# Mutating a nanobody against a DUF2750 domain-containing protein

Target, a DUF2750 domain-containing protein from Ferrimonas: MINMNTVSDTVKRFVDATFEGRGFWGLTKGDEWVICDSAQFENADVLPLWSSESAAREHCVEEWEEYEVAMIPLEDFFEIWLNELNQDGVLIGCDWQLSLDGEEIDAMELAKLYQA

Starting nanobody, numbered sequentially along the chain, as is the target: QVQLQESGGGLVQAGGSLRLSCAASGGTSSLVRMAWFRQAPGKAREFAAGIYLRTGRTDYEDSVKGRFTISRDNAKNTMYLQMNSLKPEDTAVYYCAAGELTSDRSRNVVLLRFYWGKGTQVTVSS

Here is the predicted structure of the unmutated complex.
């Protein structure tokens, strides 16, 4: 049994919504994806992802105004992205607010939550 | 290399006020936002207030809205946090943060890099 007591409600809702919606939404400029430094862990990068297009599009303001939103289909995340994210040590930011503060989770740990 | 120096922390009674300052120096022309984060003992570092450098628009965590005001003096490259109606729950180390956008074409990413100050202690006694 997966110990769900170590996973926040925000991450649980993110998993449910991305599973139902069959993908993740992120910010792009051309073929470049937005990543951020972690506010919690020194020398860690975070890929911020949203569970809906509209949530991601709310971030296309200020310094992100010219950016676009793009979907990572759920299957592509597991089959293509996960290996690279794990190799690069990139965390997943889950439905972050405009402040870019929020939950961060290891990509492999996040993936396990879809298997339960 | 961006360097950030906080000042203005201290001990204050509940209901009191403090004004924090963050002086930014180094290569500041590429900064896109600045913010105050805080970290209470045993807790994660959390966003408190931020300002977008392009427009001056501000954003606040719900627990500080109406009590804290972030502002910036463009001439001095200094950001301020006016903290009013302080509560014991506001006790924390307050960190200045600055965000810089850079493209890394080798990784096909746009990185929002954060620079951090060393922090200043705020203690609110009951």

All structures and outcomes here are computed predictions, and none has been tested by experiment.

1. Mutating L to R at position 111 in CDR3 was predicted to be inconsequential next to the template, meaning the best design so far, here the starting nanobody. L111 had packed against target I35 and C36. Arginine kept I35, lost C36 and formed salt bridges with target D37 and D45. The gains and losses apparently balanced, and leucine was retained.

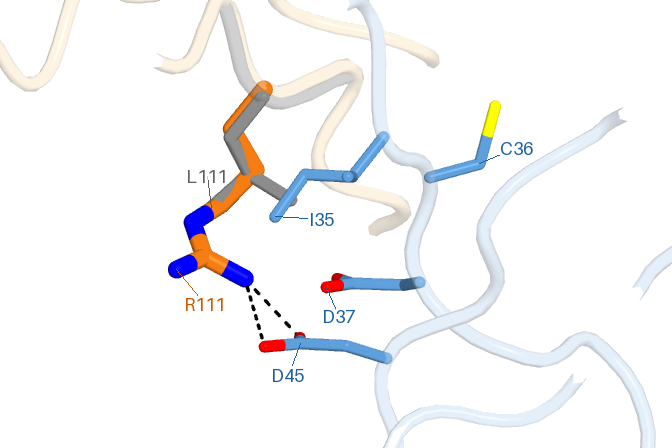
L to R at position 111 with target I35, C36, D37 and D45; in the close-ups, old side chains are gray, new ones orange and target residues blue. Each close-up shows one of several predicted models, with close polar atoms joined by dashes; some don't hold up in repeat predictions, and the text doesn't count them.

2. With L to W at position 101 in CDR3, the modelled interface was far worse than the template's. L101 had rested against target E63 and W64, whereas the variant could not be placed reliably on the target. The large indole ring may not have fitted a space suited to leucine.

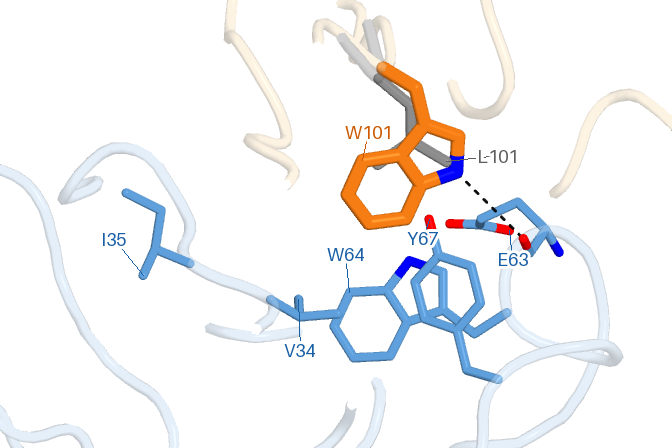
L to W at position 101, with target V34, I35, E63, W64 and Y67.

3. For R to Y at position 107 in CDR3, predicted affinity was compromised. R107 had formed a salt bridge with target D45, and the uncharged tyrosine found no lasting contact. Loss of that charge pair probably explained the decline.

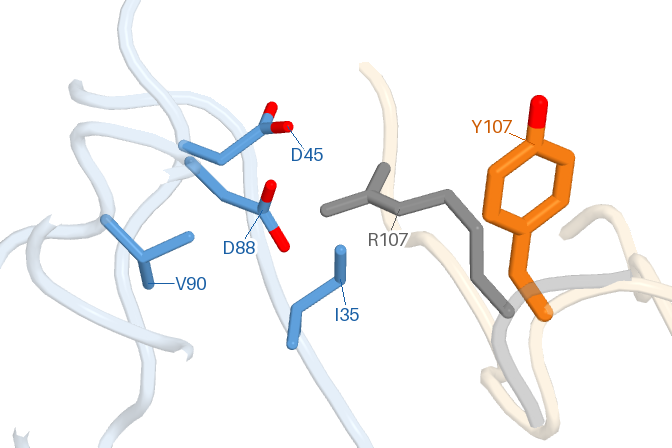
R to Y at position 107, with target I35, D45, D88 and V90.

4. The expected consequence of L to R at position 112 in CDR3 was weakened binding. Arginine preserved leucine's backbone hydrogen bonds with target I35 and D37 and its packing on C36 and W64. It also reached target L100 and hydrogen-bonded to its backbone. Elsewhere, binder R33 lost its salt bridge with target E63, and binder F47 lost its hold on target D101, although binder F37 gained contact there. The longer, charged side chain seemed to unsettle other parts of the interface.

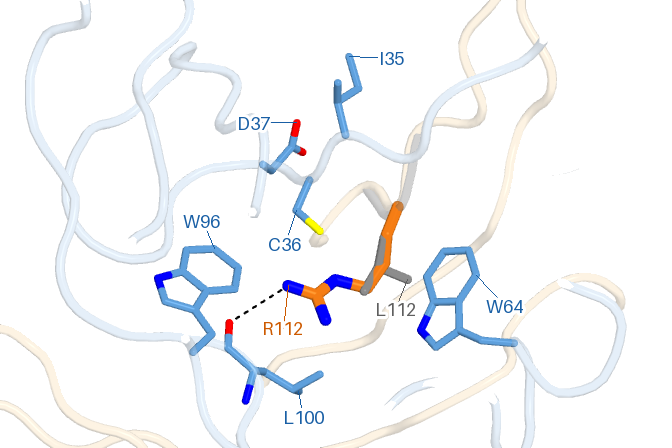
L to R at position 112, with target I35, C36, D37, W64, W96 and L100.

5. Together, R to Y at position 107, V to F at position 110 and F to T at position 114 were predicted to be detrimental. The nanobody adopted a different pose. V110 had touched target E32 and Y67 and paired its backbone with W33 and I35. F110 kept only the W33 pairing and packed on target I35, W81, E84, L85 and V90. Neither Y107 nor T114 held a stable contact, so their predecessors' links to target D45 and D37 were gone. The mutation at 107 had been unfavorable alone, but the shares of the other two were unresolved.

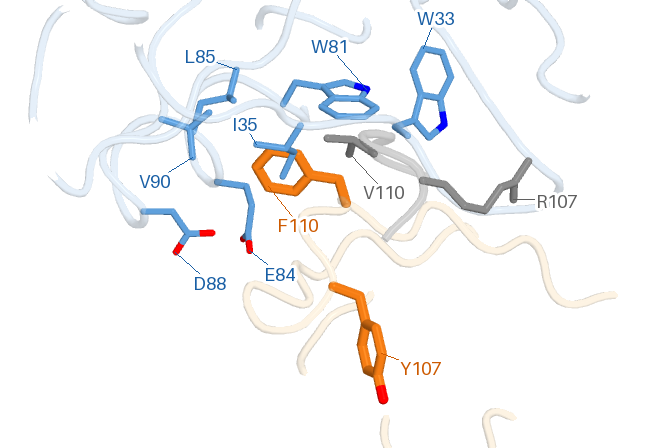
V to F at position 110 and R to Y at position 107, with the old binder laid onto the new pose and target W33, I35, W81, E84, L85, D88 and V90 drawn.

6. With S to K at position 103 in CDR3, the computed interface was worse than the template's. Serine had hydrogen-bonded to target E32, and lysine packed against it and formed a salt bridge. These contacts did not explain the result, though the cost of ordering and desolvating a long, charged side chain may have outweighed the attraction.

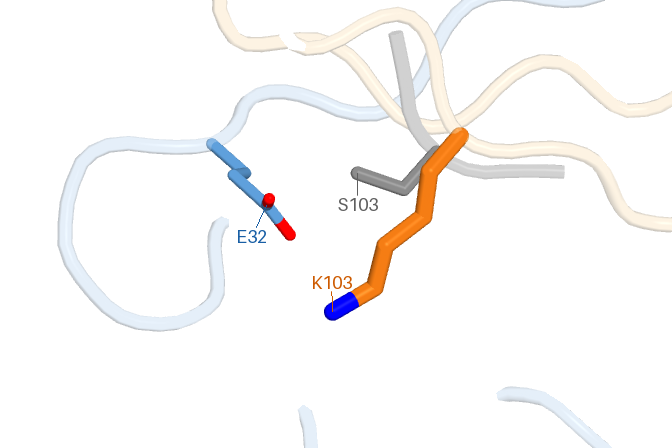
S to K at position 103, with target E32.

7. For R to S at position 33, N to E at position 108 and R to S at position 113, predicted affinity was severely compromised. No dependable pose emerged. In CDR1, R33 had formed a salt bridge with target E63, bonded to the L98 backbone and packed on L100. In CDR3, N108 had paired with the target W33 backbone, and R113 had lain against target D37. All three mutations made the binder more negative, plausibly a poor match for this acidic surface, but none could be singled out.

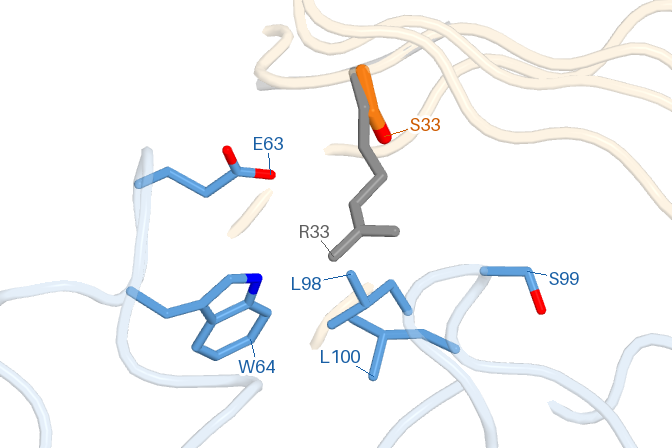
R to S at position 33, with target E63, W64, L98, S99 and L100.

8. The expected consequence of R to I at position 54, T to N at position 55 and D to I at position 59, all in CDR2, was strengthened binding. I54 gave up arginine's salt bridge with target E65 but packed on E63 as well as E62. N55 kept threonine's hydrogen bond to target E62, without its packing. D59 had only grazed target S99, whereas I59 packed against L98, and binder F37 gained contact with target D101. Added nonpolar packing may have helped, although no mutation was tested alone. This variant became the template.

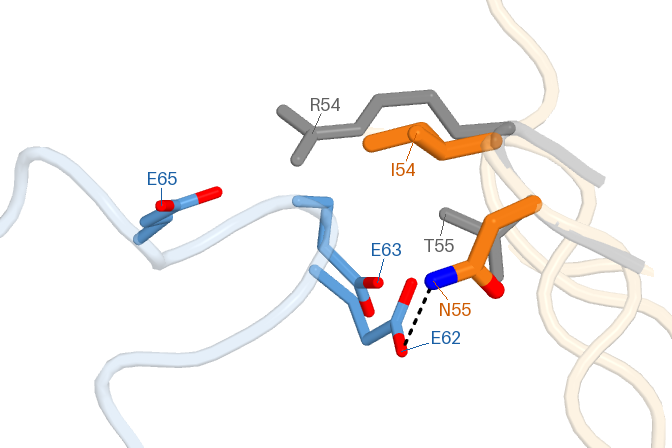
R to I at position 54 and T to N at position 55, with target E62, E63 and E65.

9. Combining I to T at position 59, S to T at position 103 and R to Y at position 107 was predicted to be highly detrimental. The original residues had supplied packing on target L98, a hydrogen bond to E32 and a salt bridge with D45, respectively. The variant had no reliable pose. Step 3 made tyrosine a likely contributor, but the threonines could not be judged separately.

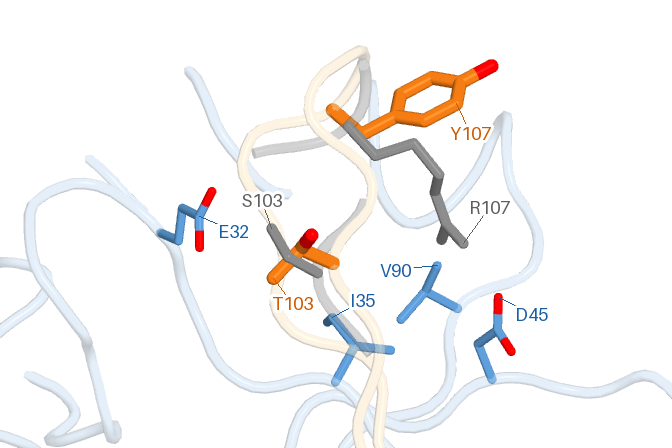
R to Y at position 107 and S to T at position 103, with target E32, I35, D45 and V90.

10. With I to D at position 59, R to Y at position 105 and L to R at position 111, the modelled interface was far worse than the template's. D59 merely brushed target L98, where isoleucine had packed. In CDR3, Y105 packed on target E32, which arginine had scarcely reached. R111 again traded target C36 for a salt bridge, this time with D45 alone. Since R111 had been neutral in step 1, suspicion fell mainly on the other two mutations.

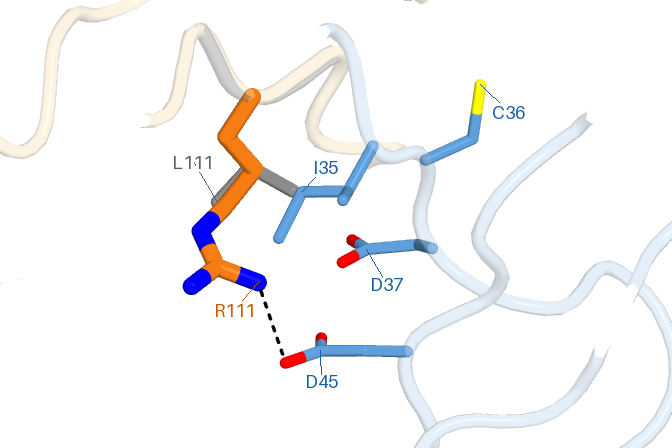
L to R at position 111, with target I35, C36, D37 and D45.

11. For Y to F at position 52, I to D at position 59 and L to R at position 111, predicted affinity was compromised. In CDR2, F52 kept tyrosine's packing on target E62 and E63 and added L98, while D59 lost L98 and only grazed S99. R111 exchanged target C36 for salt bridges with D37 and D45. Binder F37 lost contact with target D101, and binder R57 lost its salt bridge with target E62. Every variant that replaced I59 had fared worse, which suggested, without proving, that its nonpolar contact mattered.

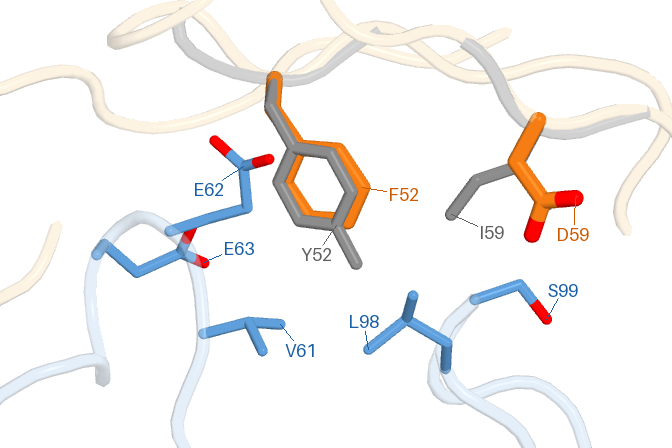
Y to F at position 52 and I to D at position 59, with target V61, E62, E63, L98 and S99.

12. The expected consequence of N to T at position 108 was preserved binding. Both residues made a backbone hydrogen bond with target W33, and threonine added packing on D31 and E32. A contact made through the main chain could plausibly accommodate either side chain. The template kept asparagine.

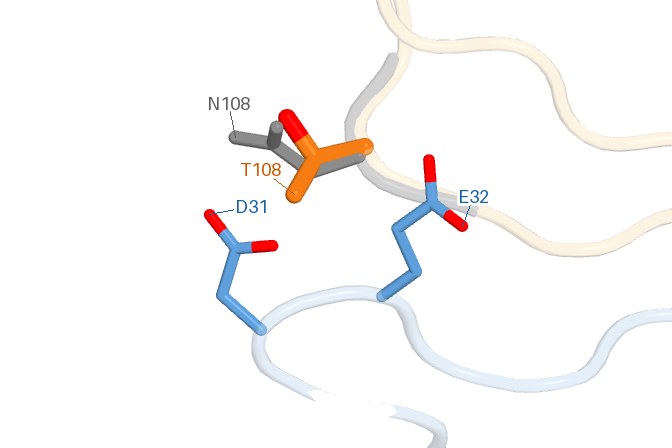
N to T at position 108, with target D31 and E32.

13. Mutating D to K at position 104 in CDR3 was predicted to be highly detrimental. Aspartate had made only a marginal contact with target E32, and lysine made no persistent one, so the contacts did not account for the loss. D104 may have helped to shape the loop.

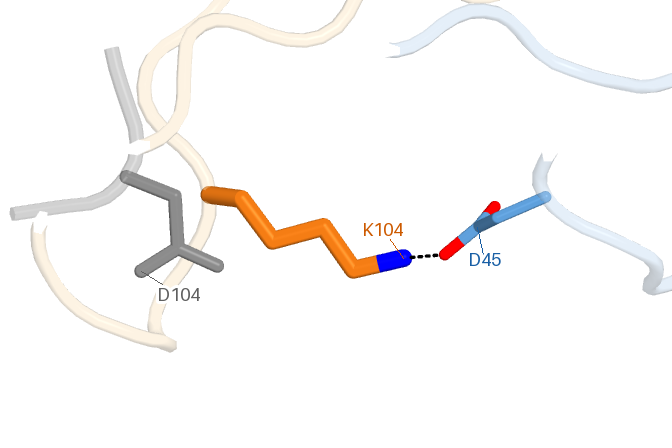
D to K at position 104, with target D45.

14. With N to E at position 55, the computed interface was better than the template's. Asparagine had hydrogen-bonded to target E62. Glutamate packed on E62 and bonded to it through its own backbone, despite lying near the like charges of target E62 and E65. Binder R33 gained packing on target W64, and binder Y52 on target V61, while binder I54 lost its packing on E62. Binder R45 moved its hydrogen bond from target Q40 to A39. A subtle reseating may have outweighed the repulsion. This variant became the template.

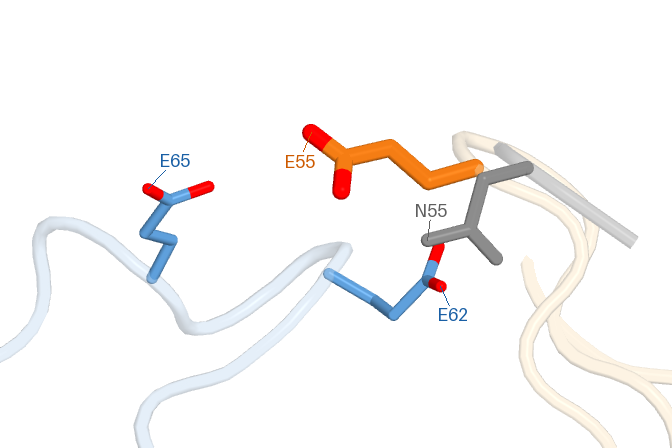
N to E at position 55, with target E62 and E65.

15. For R to A at position 57, L to D at position 111 and L to S at position 112, predicted affinity was severely compromised. In CDR2, A57 kept its backbone bond to target E62 but lost arginine's packing on V61 and E62. D111 lost target C36 and put a negative charge beside D37 and D45. S112 kept leucine's contacts with a smaller, polar side chain. Among other shifts, binder R33 lost packing on target E63 and W64, and binder F47 its bond to target D101. Repulsion and reduced packing were plausible causes, but could not be separated.

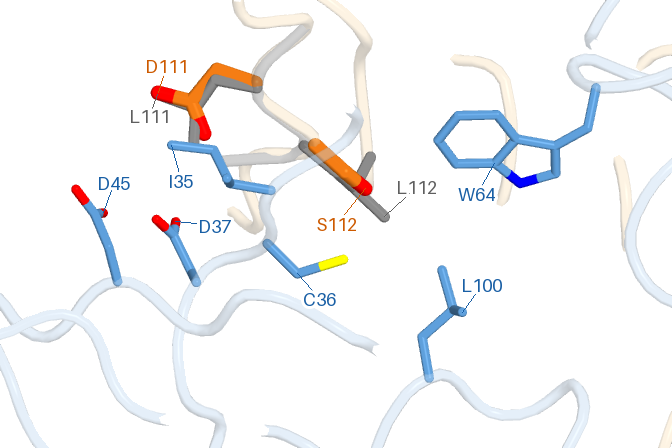
L to S at position 112 and L to D at position 111, with target I35, C36, D37, D45, W64 and L100.

16. The expected consequence of R to K at position 33, L to G at position 112 and F to L at position 114 was greatly weakened binding. No trustworthy pose was found. R33 had engaged target E63, W64, L98 and L100, L112 had lain along target I35 to D37 and against W64, and F114 had covered target D37 to A39. Lysine offered fewer hydrogen-bond donors, glycine no side chain and leucine no ring, and any of these might have contributed.

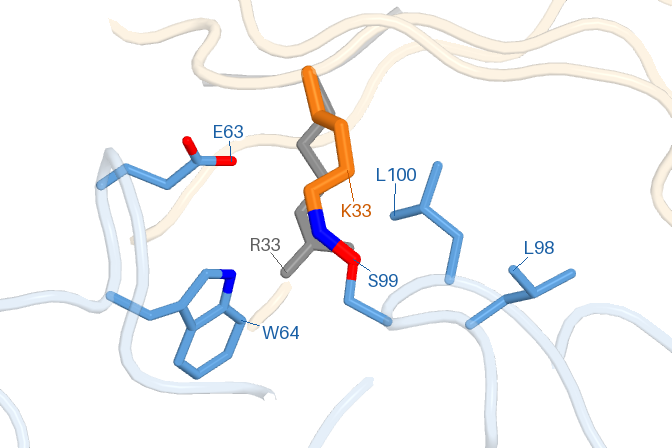
R to K at position 33, with target E63, W64, L98, S99 and L100.

The best design came from step 14 and was predicted, with a confidently modelled interface, to bind far better than the starting nanobody. It carried R to I at position 54, T to E (by way of N) at position 55 and D to I at position 59.

Final sequence: QVQLQESGGGLVQAGGSLRLSCAASGGTSSLVRMAWFRQAPGKAREFAAGIYLIEGRTIYEDSVKGRFTISRDNAKNTMYLQMNSLKPEDTAVYYCAAGELTSDRSRNVVLLRFYWGKGTQVTVSS

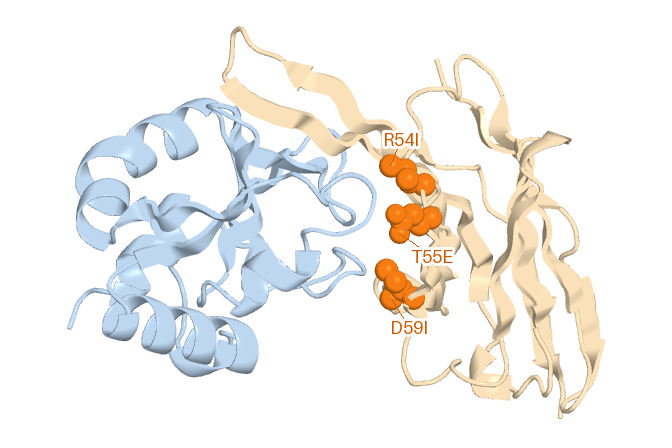
The whole final complex, with the target pale blue, the binder pale orange and the side chains that differ from the start as orange spheres.

Overall, the predictions favored a CDR3 whose backbone at positions 108, 110 and 112 paired with the target strand from W33 to D37. They favored leucines at 101 and 112 against target W64, a small serine at 103 beside target E32, arginine at 107 opposite target D45, and aspartate at 104. Evidence from combined mutations also supported keeping binder R33 at target E63, V110 on the strand and F114 over target D37 to A39. In CDR2, the preferred arrangement gripped target E62 through backbone bonds, with glutamate at 55, and set isoleucines at 54 and 59 against target E63 and L98. Position 108 tolerated threonine, and position 111 arginine.

The predictions argued against tryptophan at 101, tyrosine at 107 and, less directly, aspartate at 59 or 111. Although the target surface was acidic, they also disfavored added positive charge at 103, 104 and 112, so fit appeared to matter more than charge alone.